The surface covered by the binder, a nanobody, was a largely helical patch of a DNA ligase from an unclassified Caballeronia, together with a strand tryptophan and neighbouring loops. All structures and binding effects described here were predicted by a model, and none is an experimental finding.

The target sequence was: MLLSLEAADLMHGIPAPGPFSREGWIFEVKYDGYRALVRKVGSSVDLISRNGKSLNEHFPEVVAAVADIPGSFSWDAELTVDDGTGRTSLERLQRRTRSRHPLSLHAAATEDPARIYVFDMLAWGHHDMRRMRLFDRKAMLRESFADTMVIVYVDGIEEQGELAFERAARFNLEGVMAKRLKAPYSAGYTRDWLNVKNPNYGRATAPINWRPASAENENEASGTLPARLNRRSLP

The starting nanobody was: EVKLVESGGGLVQPGGSLRLSCAASGSGADISIMGWYRQTPGKQRDLVADIFKSGITLYGDSVKGRFTISRDNTKNTVYLQMNSLKPEDTAVYYCYGLNRGRGRYWGQGTQVTVSS

The predicted pose of the binder on its target:
């Protein structure tokens, strides 16, 4: 029997007092968009919002991209629309969900193409991965697909959370999520995920100072943000 | 143009053991996930075991504890050690590999028969 995950099964972080660095933790850029549970069974794809609503109708390009990934799986991801500077734009994302006519949906997908940033895998085939350590779940996720223009693996920095936060703050990003590498995936709020918010993050008033991903971030396939971090601890 | 070549099948008595091997060769033989499926006549292929390049393993429920999958990344070879074999394990065993950028590849299969 295939595992049937629902929005209520999603894990949520709690606030951290501030940036920190610690062995046994990984630090990932937080993308500003809609949380999405991505389920694929054979060729059938479901994009499920945090509230349990289907997103399929509004994001056909994402559905198509996921359908092309081999296998059956369930991913935990953030759905975004990036602006012309490579920053995520909640406003452009919200425009996508306001479009209701078929012609408007096609035009919106062309004007504001969406992307998913995938940071966890909860199921592979019929295997429930939630009891496995985060370290192992991310390793399996990384091995299961190659990045595309639409689907991007979220890497992180092990241990060096203050460095990760400094980079996120420099580019006026939402913050970082600190995650305990040995933790299982558990539904609801957990101390194993700590949200380290950037206090200066602003959508309307902050200056745009982000730079596109560059050669300094090595050979990233999608290259959207410089905070695409190394998979393991830095030397 | 990855080629998967299985070996090690055969006839064995119940309670016995066999070791299957599958070598990957050819251009693009960097295979992230390797594994074994099995098929009995009239049924679909069932997962036996997966092994990731990192060494993480997954097993089908009916073989857990009896079968062990392992992999030698320098040889692009996956092995399946099958212990405590039962008549229900009789099947054609297929090696497979997943190249995350190119899709899945299958071997031709090797027969395993468990009979007294």
């Amino acid at each position: 029997m295939l595992l049937s995950l629902e929005a209520a099964d999603l894990m949520h972080g709690i606030p951290a007092p501030g940036p920190f660095s610690r062995e046994g933790w990984i630090f990932e850029v937080k993308y500003d968009g809609y949380r999405a549970l991505v389920r694929k069974v054979g060729s059938s794809v479901d994009l499920i919002s945090r509230n349990g609503k289907s997103l399929n109708e509004h994001f056909p390009e994402v559905v198509a991209a996921v359908a092309d990934i081999p296998g059956s799986f369930s991913w935990d991801a953030e759905l975004t629309v990036d602006d012309g500077t490579g920053r995520t734009s909640l406003e452009r994302l919200q425009r996508r969900t306001r479009s209701r006519h078929p012609l408007s949906l096609h035009a919106a997908a062309t004007e504001d193409p969406a992307r998913i940033y995938v940071f966890d895998m909860l199921a592979w085939g019929h295997h429930d991965m939630r009891r496995m350590r985060l370290f192992d779940r991310k390793a399996m996720l990384r091995e299961s697909f190659a990045d595309t223009m639409v689907i991007v693996y979220v890497d992180g920095i092990e241990e060096q959370g203050e460095l990760a936060f400094e980079r996120a703050a420099r580019f006026n990003l939402e913050g970082v999520m600190a995650k305990r590498l040995k933790a299982p995936y558990s539904a609801g709020y957990t101390r194993d995920w700590l949200n380290v918010k950037n206090p200066n993050y602003g959508r309307a008033t902050a200056p745009i100072n982000w730079r596109p991903a560059s050669a300094e971030n090595e050979n990233e396939a999608s290259g959207t943000l410089p905070a695409r971090l190394n998979r393991r601890s830095l030397p | 143009e990855v080629k998967l070549v299985e070996s090690g099948g055969g006839l064995v008595q119940p309670g016995g053991s066999l070791r299957l091997s599958c070598a990957a060769s050819g251009s693009g033989a960097d295979i992230s996930i390797m594994g074994w499926y099995r098929q009995t006549p009239g049924k679909q292929r069932d997962l036996v075991a997966d092994i990731f390049k990192s060494g993480i393993t997954l097993y089908g429920d009916s073989v857990k504890g009896r079968f062990t999958i392992s992999r030698d990344n320098t040889k692009n070879t996956v092995y399946l050690q099958m212990n405590s074999l039962k008549p229900e394990d009789t099947a054609v065993y297929y090696c497979y590999g997943l190249n995350r950028g190119r899709g899945r590849y299958w071997g031709q299969g090797t027969q395993v028969t468990v009979s007294s």

Residues are numbered sequentially along each chain, not by an antibody scheme. Each step altered the parent sequence, the best design up to that point, and only improvements were carried forward.

The first step, F52K, replaced a CDR2 phenylalanine that lay against target W124, M140 and E143. Applied to this nanobody, it yielded a far looser predicted binder. No reliable pose emerged, plausibly because a flexible, charged lysine could not substitute for an aromatic ring between tryptophan and methionine.

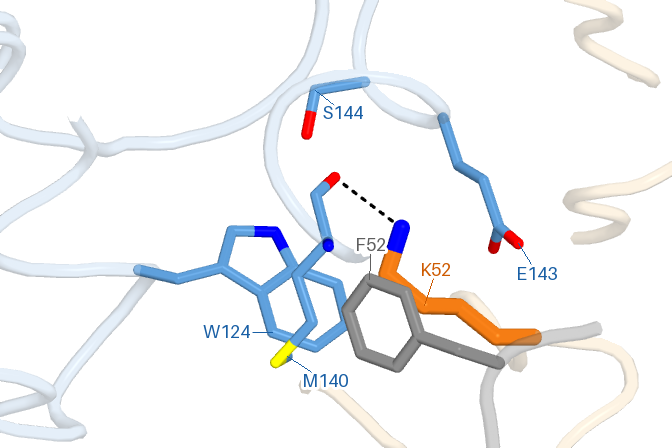
F52K beside target W124, M140, E143 and S144, with the old side chain gray, the new one orange and target residues blue. Here and below, any dashes link polar atoms that lie close in one sampled model; only those that persist from model to model count as bonds in the text.

I56F+L58V changed two more CDR2 residues: I56 had touched target D136 and M140, and L58 target W124, H127 and M140. The pair was likely a severe setback. The binder could not be placed with confidence; either added bulk at 56 or shorter reach at 58 may have spoiled the fit.

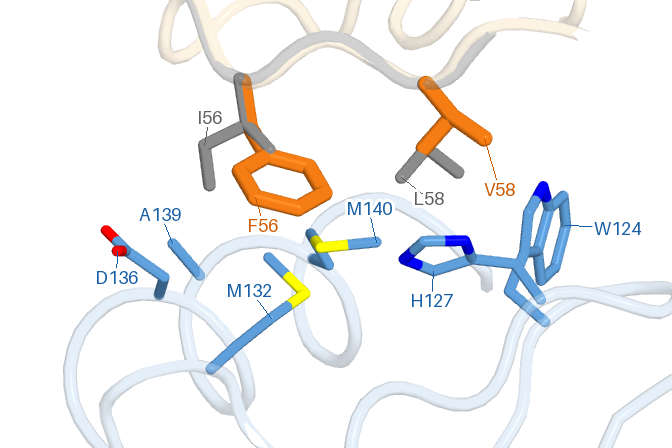
I56F+L58V laid onto the parent pose, near target W124, H127, D136 and M140.

S32P replaced a CDR1 serine that rested on target E143 and hydrogen-bonded to its backbone. The variant's predicted affinity sank below that of the parent sequence. Proline only grazed E143, and the lost bond probably outweighed a new contact between binder L47 and target H127.

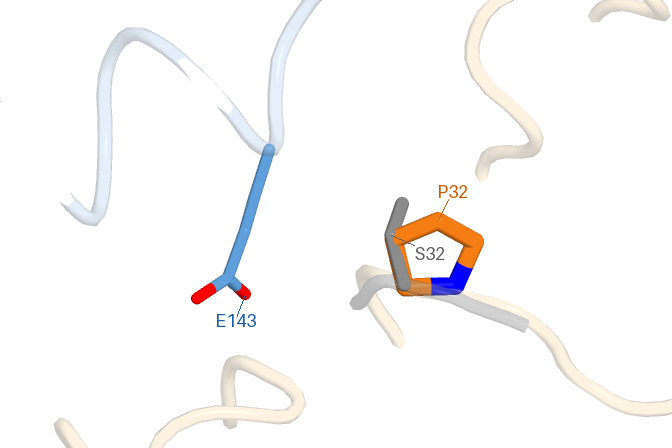
S32P beside target E143.

In CDR3, L98Y enlarged a leucine that contacted target P70 and W124. This replacement was predicted to loosen binding. The pose was uncertain, so a poor fit of the rigid ring is only a conjecture.

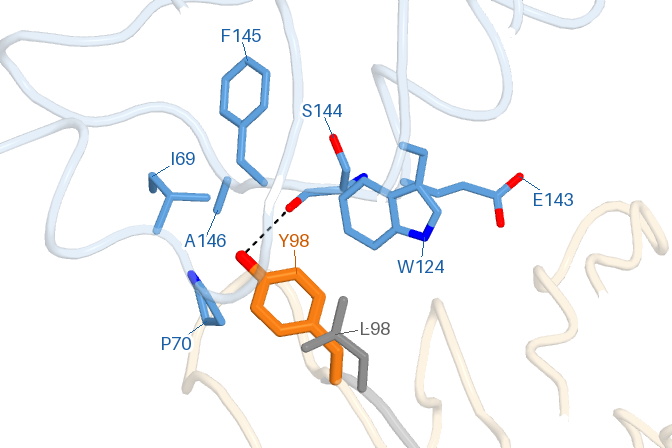
L98Y among target P70, W124 and S144.

S54K+L58Y altered binder S54, which hydrogen-bonded to target E143 through both backbone and side chain, and the leucine beside target W124, H127 and M140. The combination was likely a major setback. No dependable pose was found, and loss of the serine hydroxyl could not be separated from possible crowding by tyrosine.

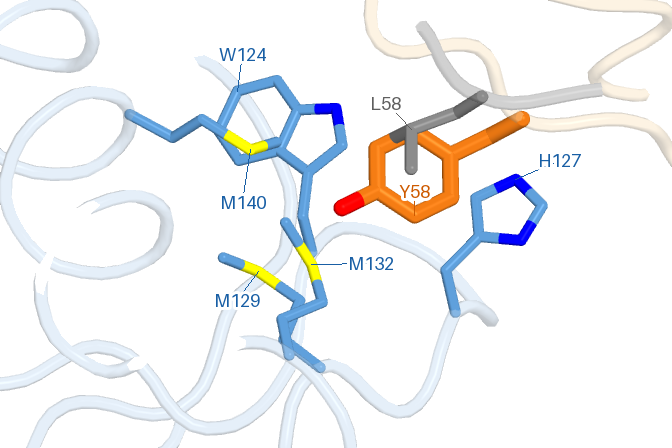
L58Y near target W124, H127, M132 and M140.

A29S changed a CDR1 alanine with no persistent target contact. Computed affinity stayed about level, and the parent sequence was retained. The serine also made no steady contact, which may explain the indifference, although binder L47 again met target H127.

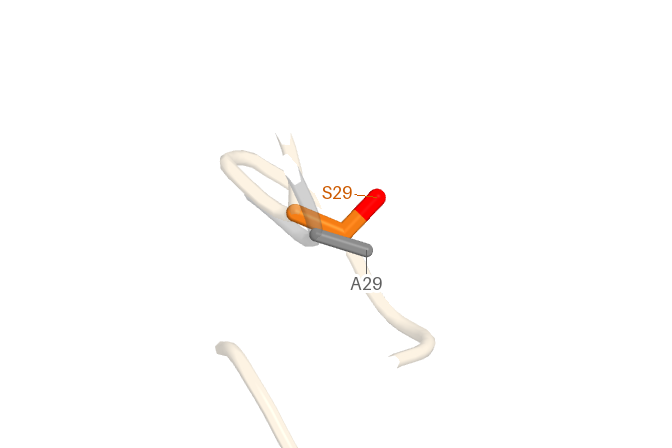
A29S, with no target residue close enough to be drawn.

S32A+G101D replaced the serine bonded to the backbone of target E143 and a CDR3 glycine that brushed target A146. Together they yielded a looser binder in the model. Alanine still lay against E143 without the hydrogen bond, aspartate scarcely reached A146, and binder L47 touched target H127. As with proline, the missing hydroxyl was a plausible cause, though the aspartate may have contributed.

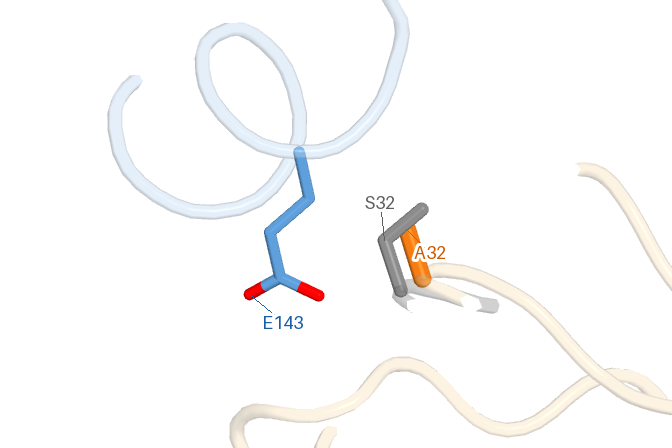
S32A beside target E143.

I56K put a charge in place of the isoleucine lying on target D136 and M140. It was likely a setback. Lysine kept both contacts and formed a salt bridge with D136, but also approached the positive target R133. Repulsion and the loss of a branched hydrophobic group may have cost more than the bridge returned.

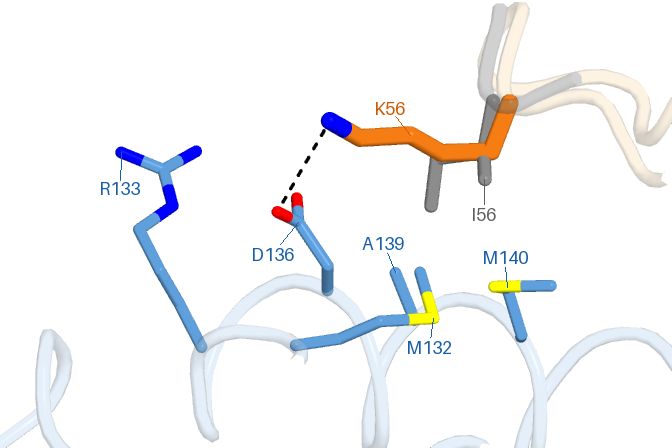
I56K near target R133, D136 and M140.

D50F+R100M replaced binder D50, at the fringe of target W124, and binder R100, which bonded to the backbone of target R142 and lay along E143 and F145. Predicted affinity fell far below that of the parent sequence. No convincing pose remained. Methionine cannot reproduce arginine's hydrogen bonding, but either replacement could have been responsible.

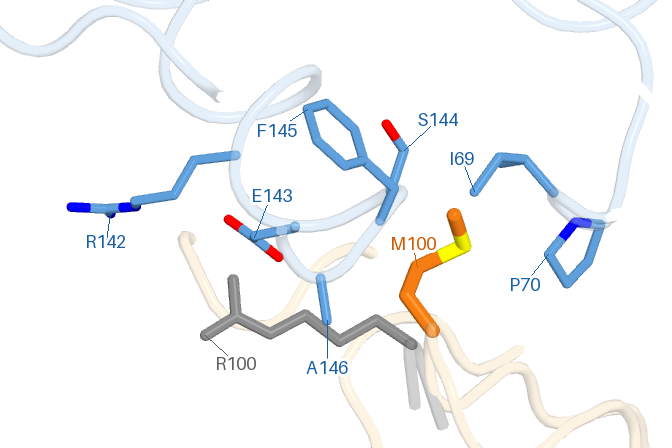
R100M laid onto the parent pose, near target R142, E143, F145 and A146.

F52R again replaced the ring seated against target W124, M140 and E143. It gave a much looser predicted binder. As with lysine, the pose was unresolved, suggesting that this partly nonpolar site suited a ring far better than a long cation.

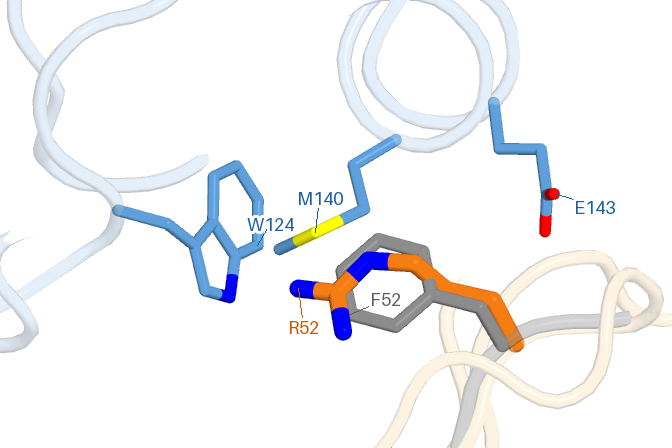
F52R laid onto the parent pose, beside target W124, M140 and E143.

L98R exchanged the leucine touching target P70 and W124 for arginine. It was likely an improvement, and the variant became the parent sequence. Arginine stayed against P70 and hydrogen-bonded to the backbones of target P70 and S144. Binder R100 also gained contact with target A146, and binder R102 a salt bridge to target D68. Unlike leucine or tyrosine, arginine offers several donors on a flexible stalk, which probably let it span the two target segments.

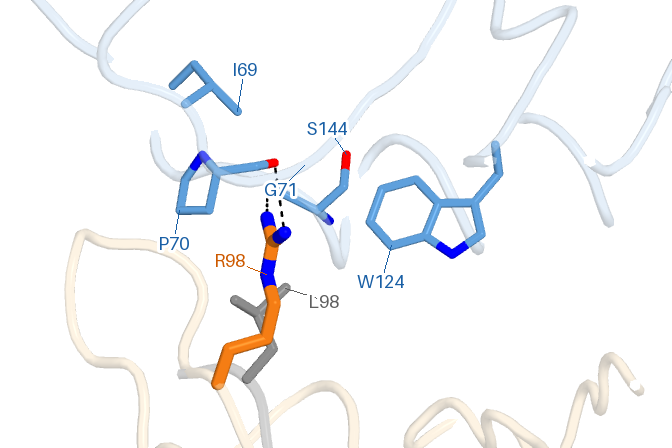
L98R among target P70, W124 and S144.

K53H changed a CDR2 lysine whose backbone bonded to target E143. The variant's expected affinity remained about level, and it was not kept. Histidine made the same bond, consistent with an interaction that asked little of the side chain.

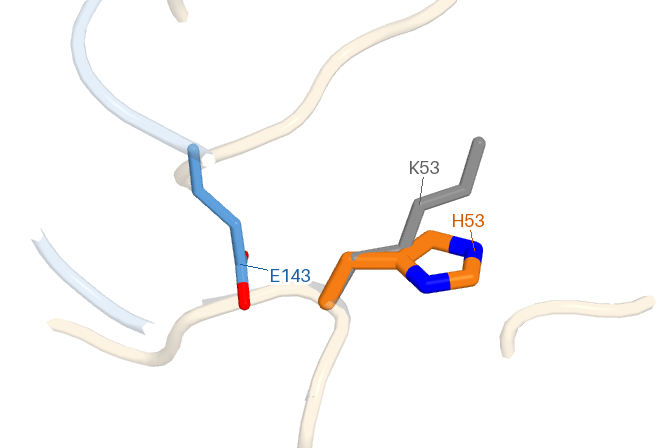
K53H beside target E143.

L58R replaced a leucine that, in this parent sequence, contacted target W124 and H127. It yielded a far looser modelled binder. The pose shifted, with arginine lying on target W124 and G125 and bonding to the backbone of target P70. Binder Y37, D50 and I56 found new contacts, but S32, K53 and S54 lost hydrogen bonds to target E143, apparently a poor exchange.

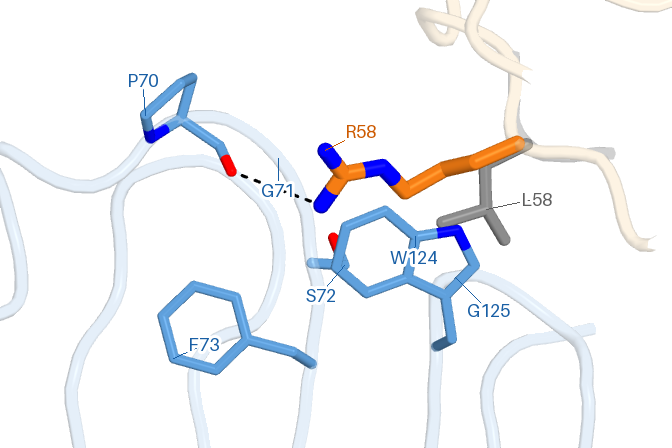
L58R with the old binder laid onto the new pose, near target P70, W124 and G125.

M34W+G101R combined replacements at a CDR1 methionine lacking steady target contact and a glycine that now skimmed target P70. The pair was likely an improvement and was carried forward. Arginine settled against target A146, tryptophan made no stable target contact, and binder I33 gained contact with target S144. The arginine may have extended the interface, or the tryptophan adjusted CDR1 from within; neither was tested alone.

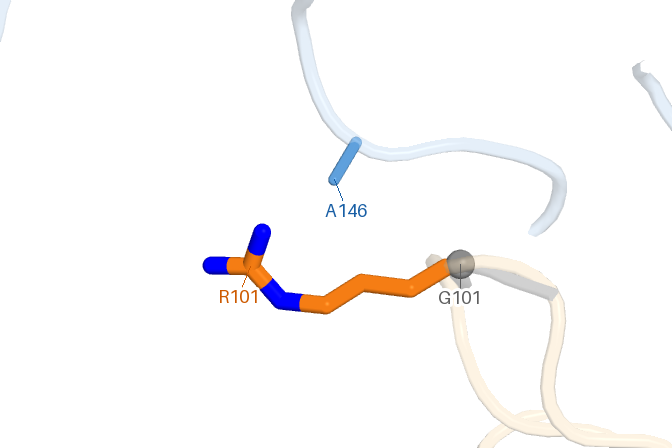
G101R beside target A146.

I33R+K53F altered the isoleucine resting on target W124 and S144 and a lysine by then only lightly touching target E143. Computed affinity dropped far below that of the parent sequence. The complex had no trustworthy pose. A charge beside W124 was a plausible cause, although a cost from phenylalanine could not be excluded.

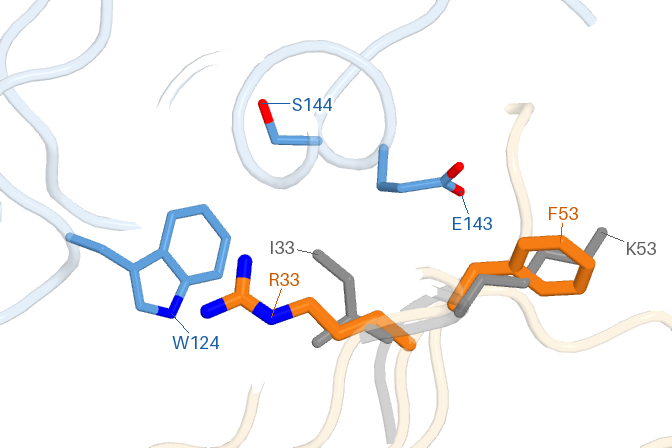
I33R+K53F laid onto the parent pose, near target W124, E143 and S144.

I33T+R98Q changed the same isoleucine and the arginine bonded to the backbones of target P70 and S144. The result was predicted to bind much more loosely. Threonine left W124 and S144 and merely grazed target E143, glutamine kept only the S144 bond, and binder R102 lost contact with target D68. Both shorter side chains appeared to lack the necessary reach, but their shares of the loss were unknown.

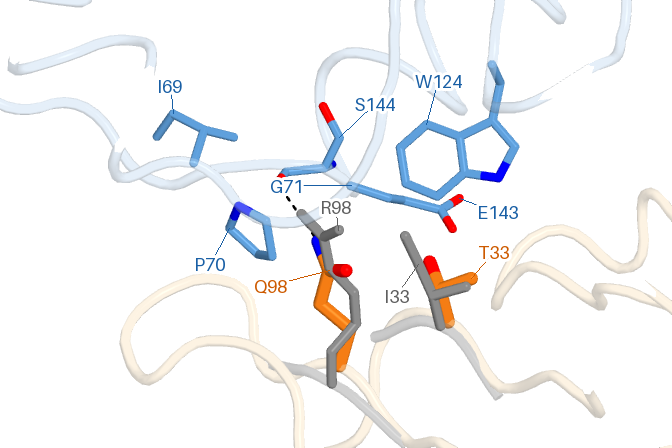
I33T+R98Q among target P70, W124, E143 and S144.

R104D reversed the charge of a CDR3 residue lying against target P70. It was likely an improvement and was retained. Aspartate still touched P70, while binder I33 gained contact with target E143, binder R98 packed against target S144, and binder R102 left target D68. These contacts did not clearly explain the gain; reduced repulsion within an arginine-rich loop is one possibility.

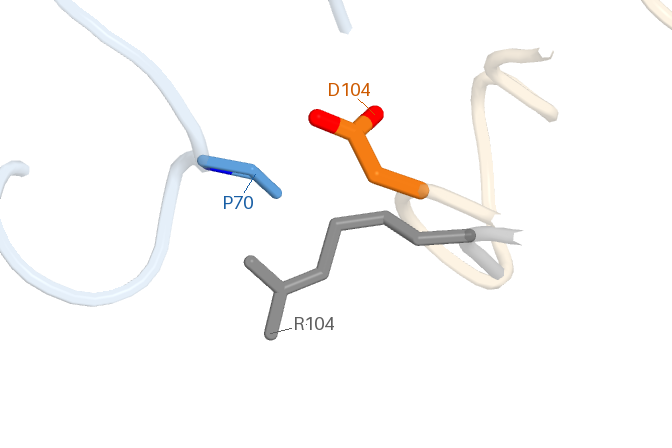
R104D beside target P70.

The best design therefore carried M34W+L98R+G101R+R104D. It was predicted to bind far better than the starting nanobody, with a confidently modelled interface.

Its sequence was: EVKLVESGGGLVQPGGSLRLSCAASGSGADISIWGWYRQTPGKQRDLVADIFKSGITLYGDSVKGRFTISRDNTKNTVYLQMNSLKPEDTAVYYCYGRNRRRGDYWGQGTQVTVSS

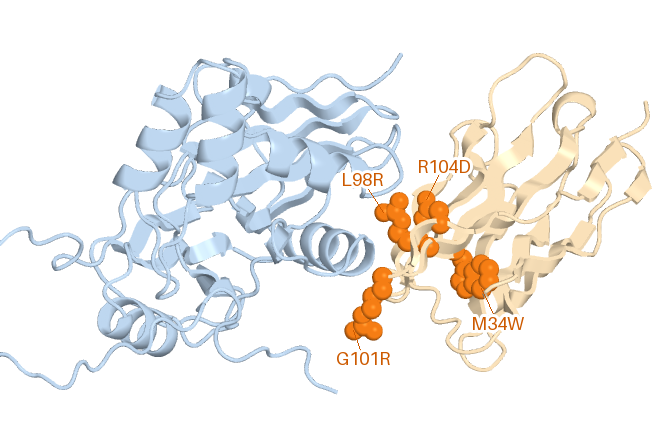
The final complex, with the target pale blue, the binder pale orange and the side chains of M34W+L98R+G101R+R104D as orange spheres.

Taken together, the predictions favored a binder that covered target W124 and M140 with hydrophobic side chains: an aromatic ring at binder position 52 and aliphatic groups at 33, 56 and 58. Alongside them, binder D50 hydrogen-bonded to W124 in the final model. Target E143 was best served by small hydroxyl-bearing residues at binder 32 and 54 and by the backbone at 53, where histidine was tolerated. In CDR3, the models preferred long hydrogen-bond donors directed at the target backbone, with R98 reaching target P70 and S144 and R100 reaching target R142 and F145. They also favored aspartate over arginine at binder 104, and W34 with R101 as a pair. The evidence for binder positions 33, 50, 54 and 100 came only from combined replacements. The changes to avoid were positive charge at binder 52, 56 or 58, tyrosine at 98, and any that gave up the hydrogen bonds to target E143, even in return for new contacts elsewhere.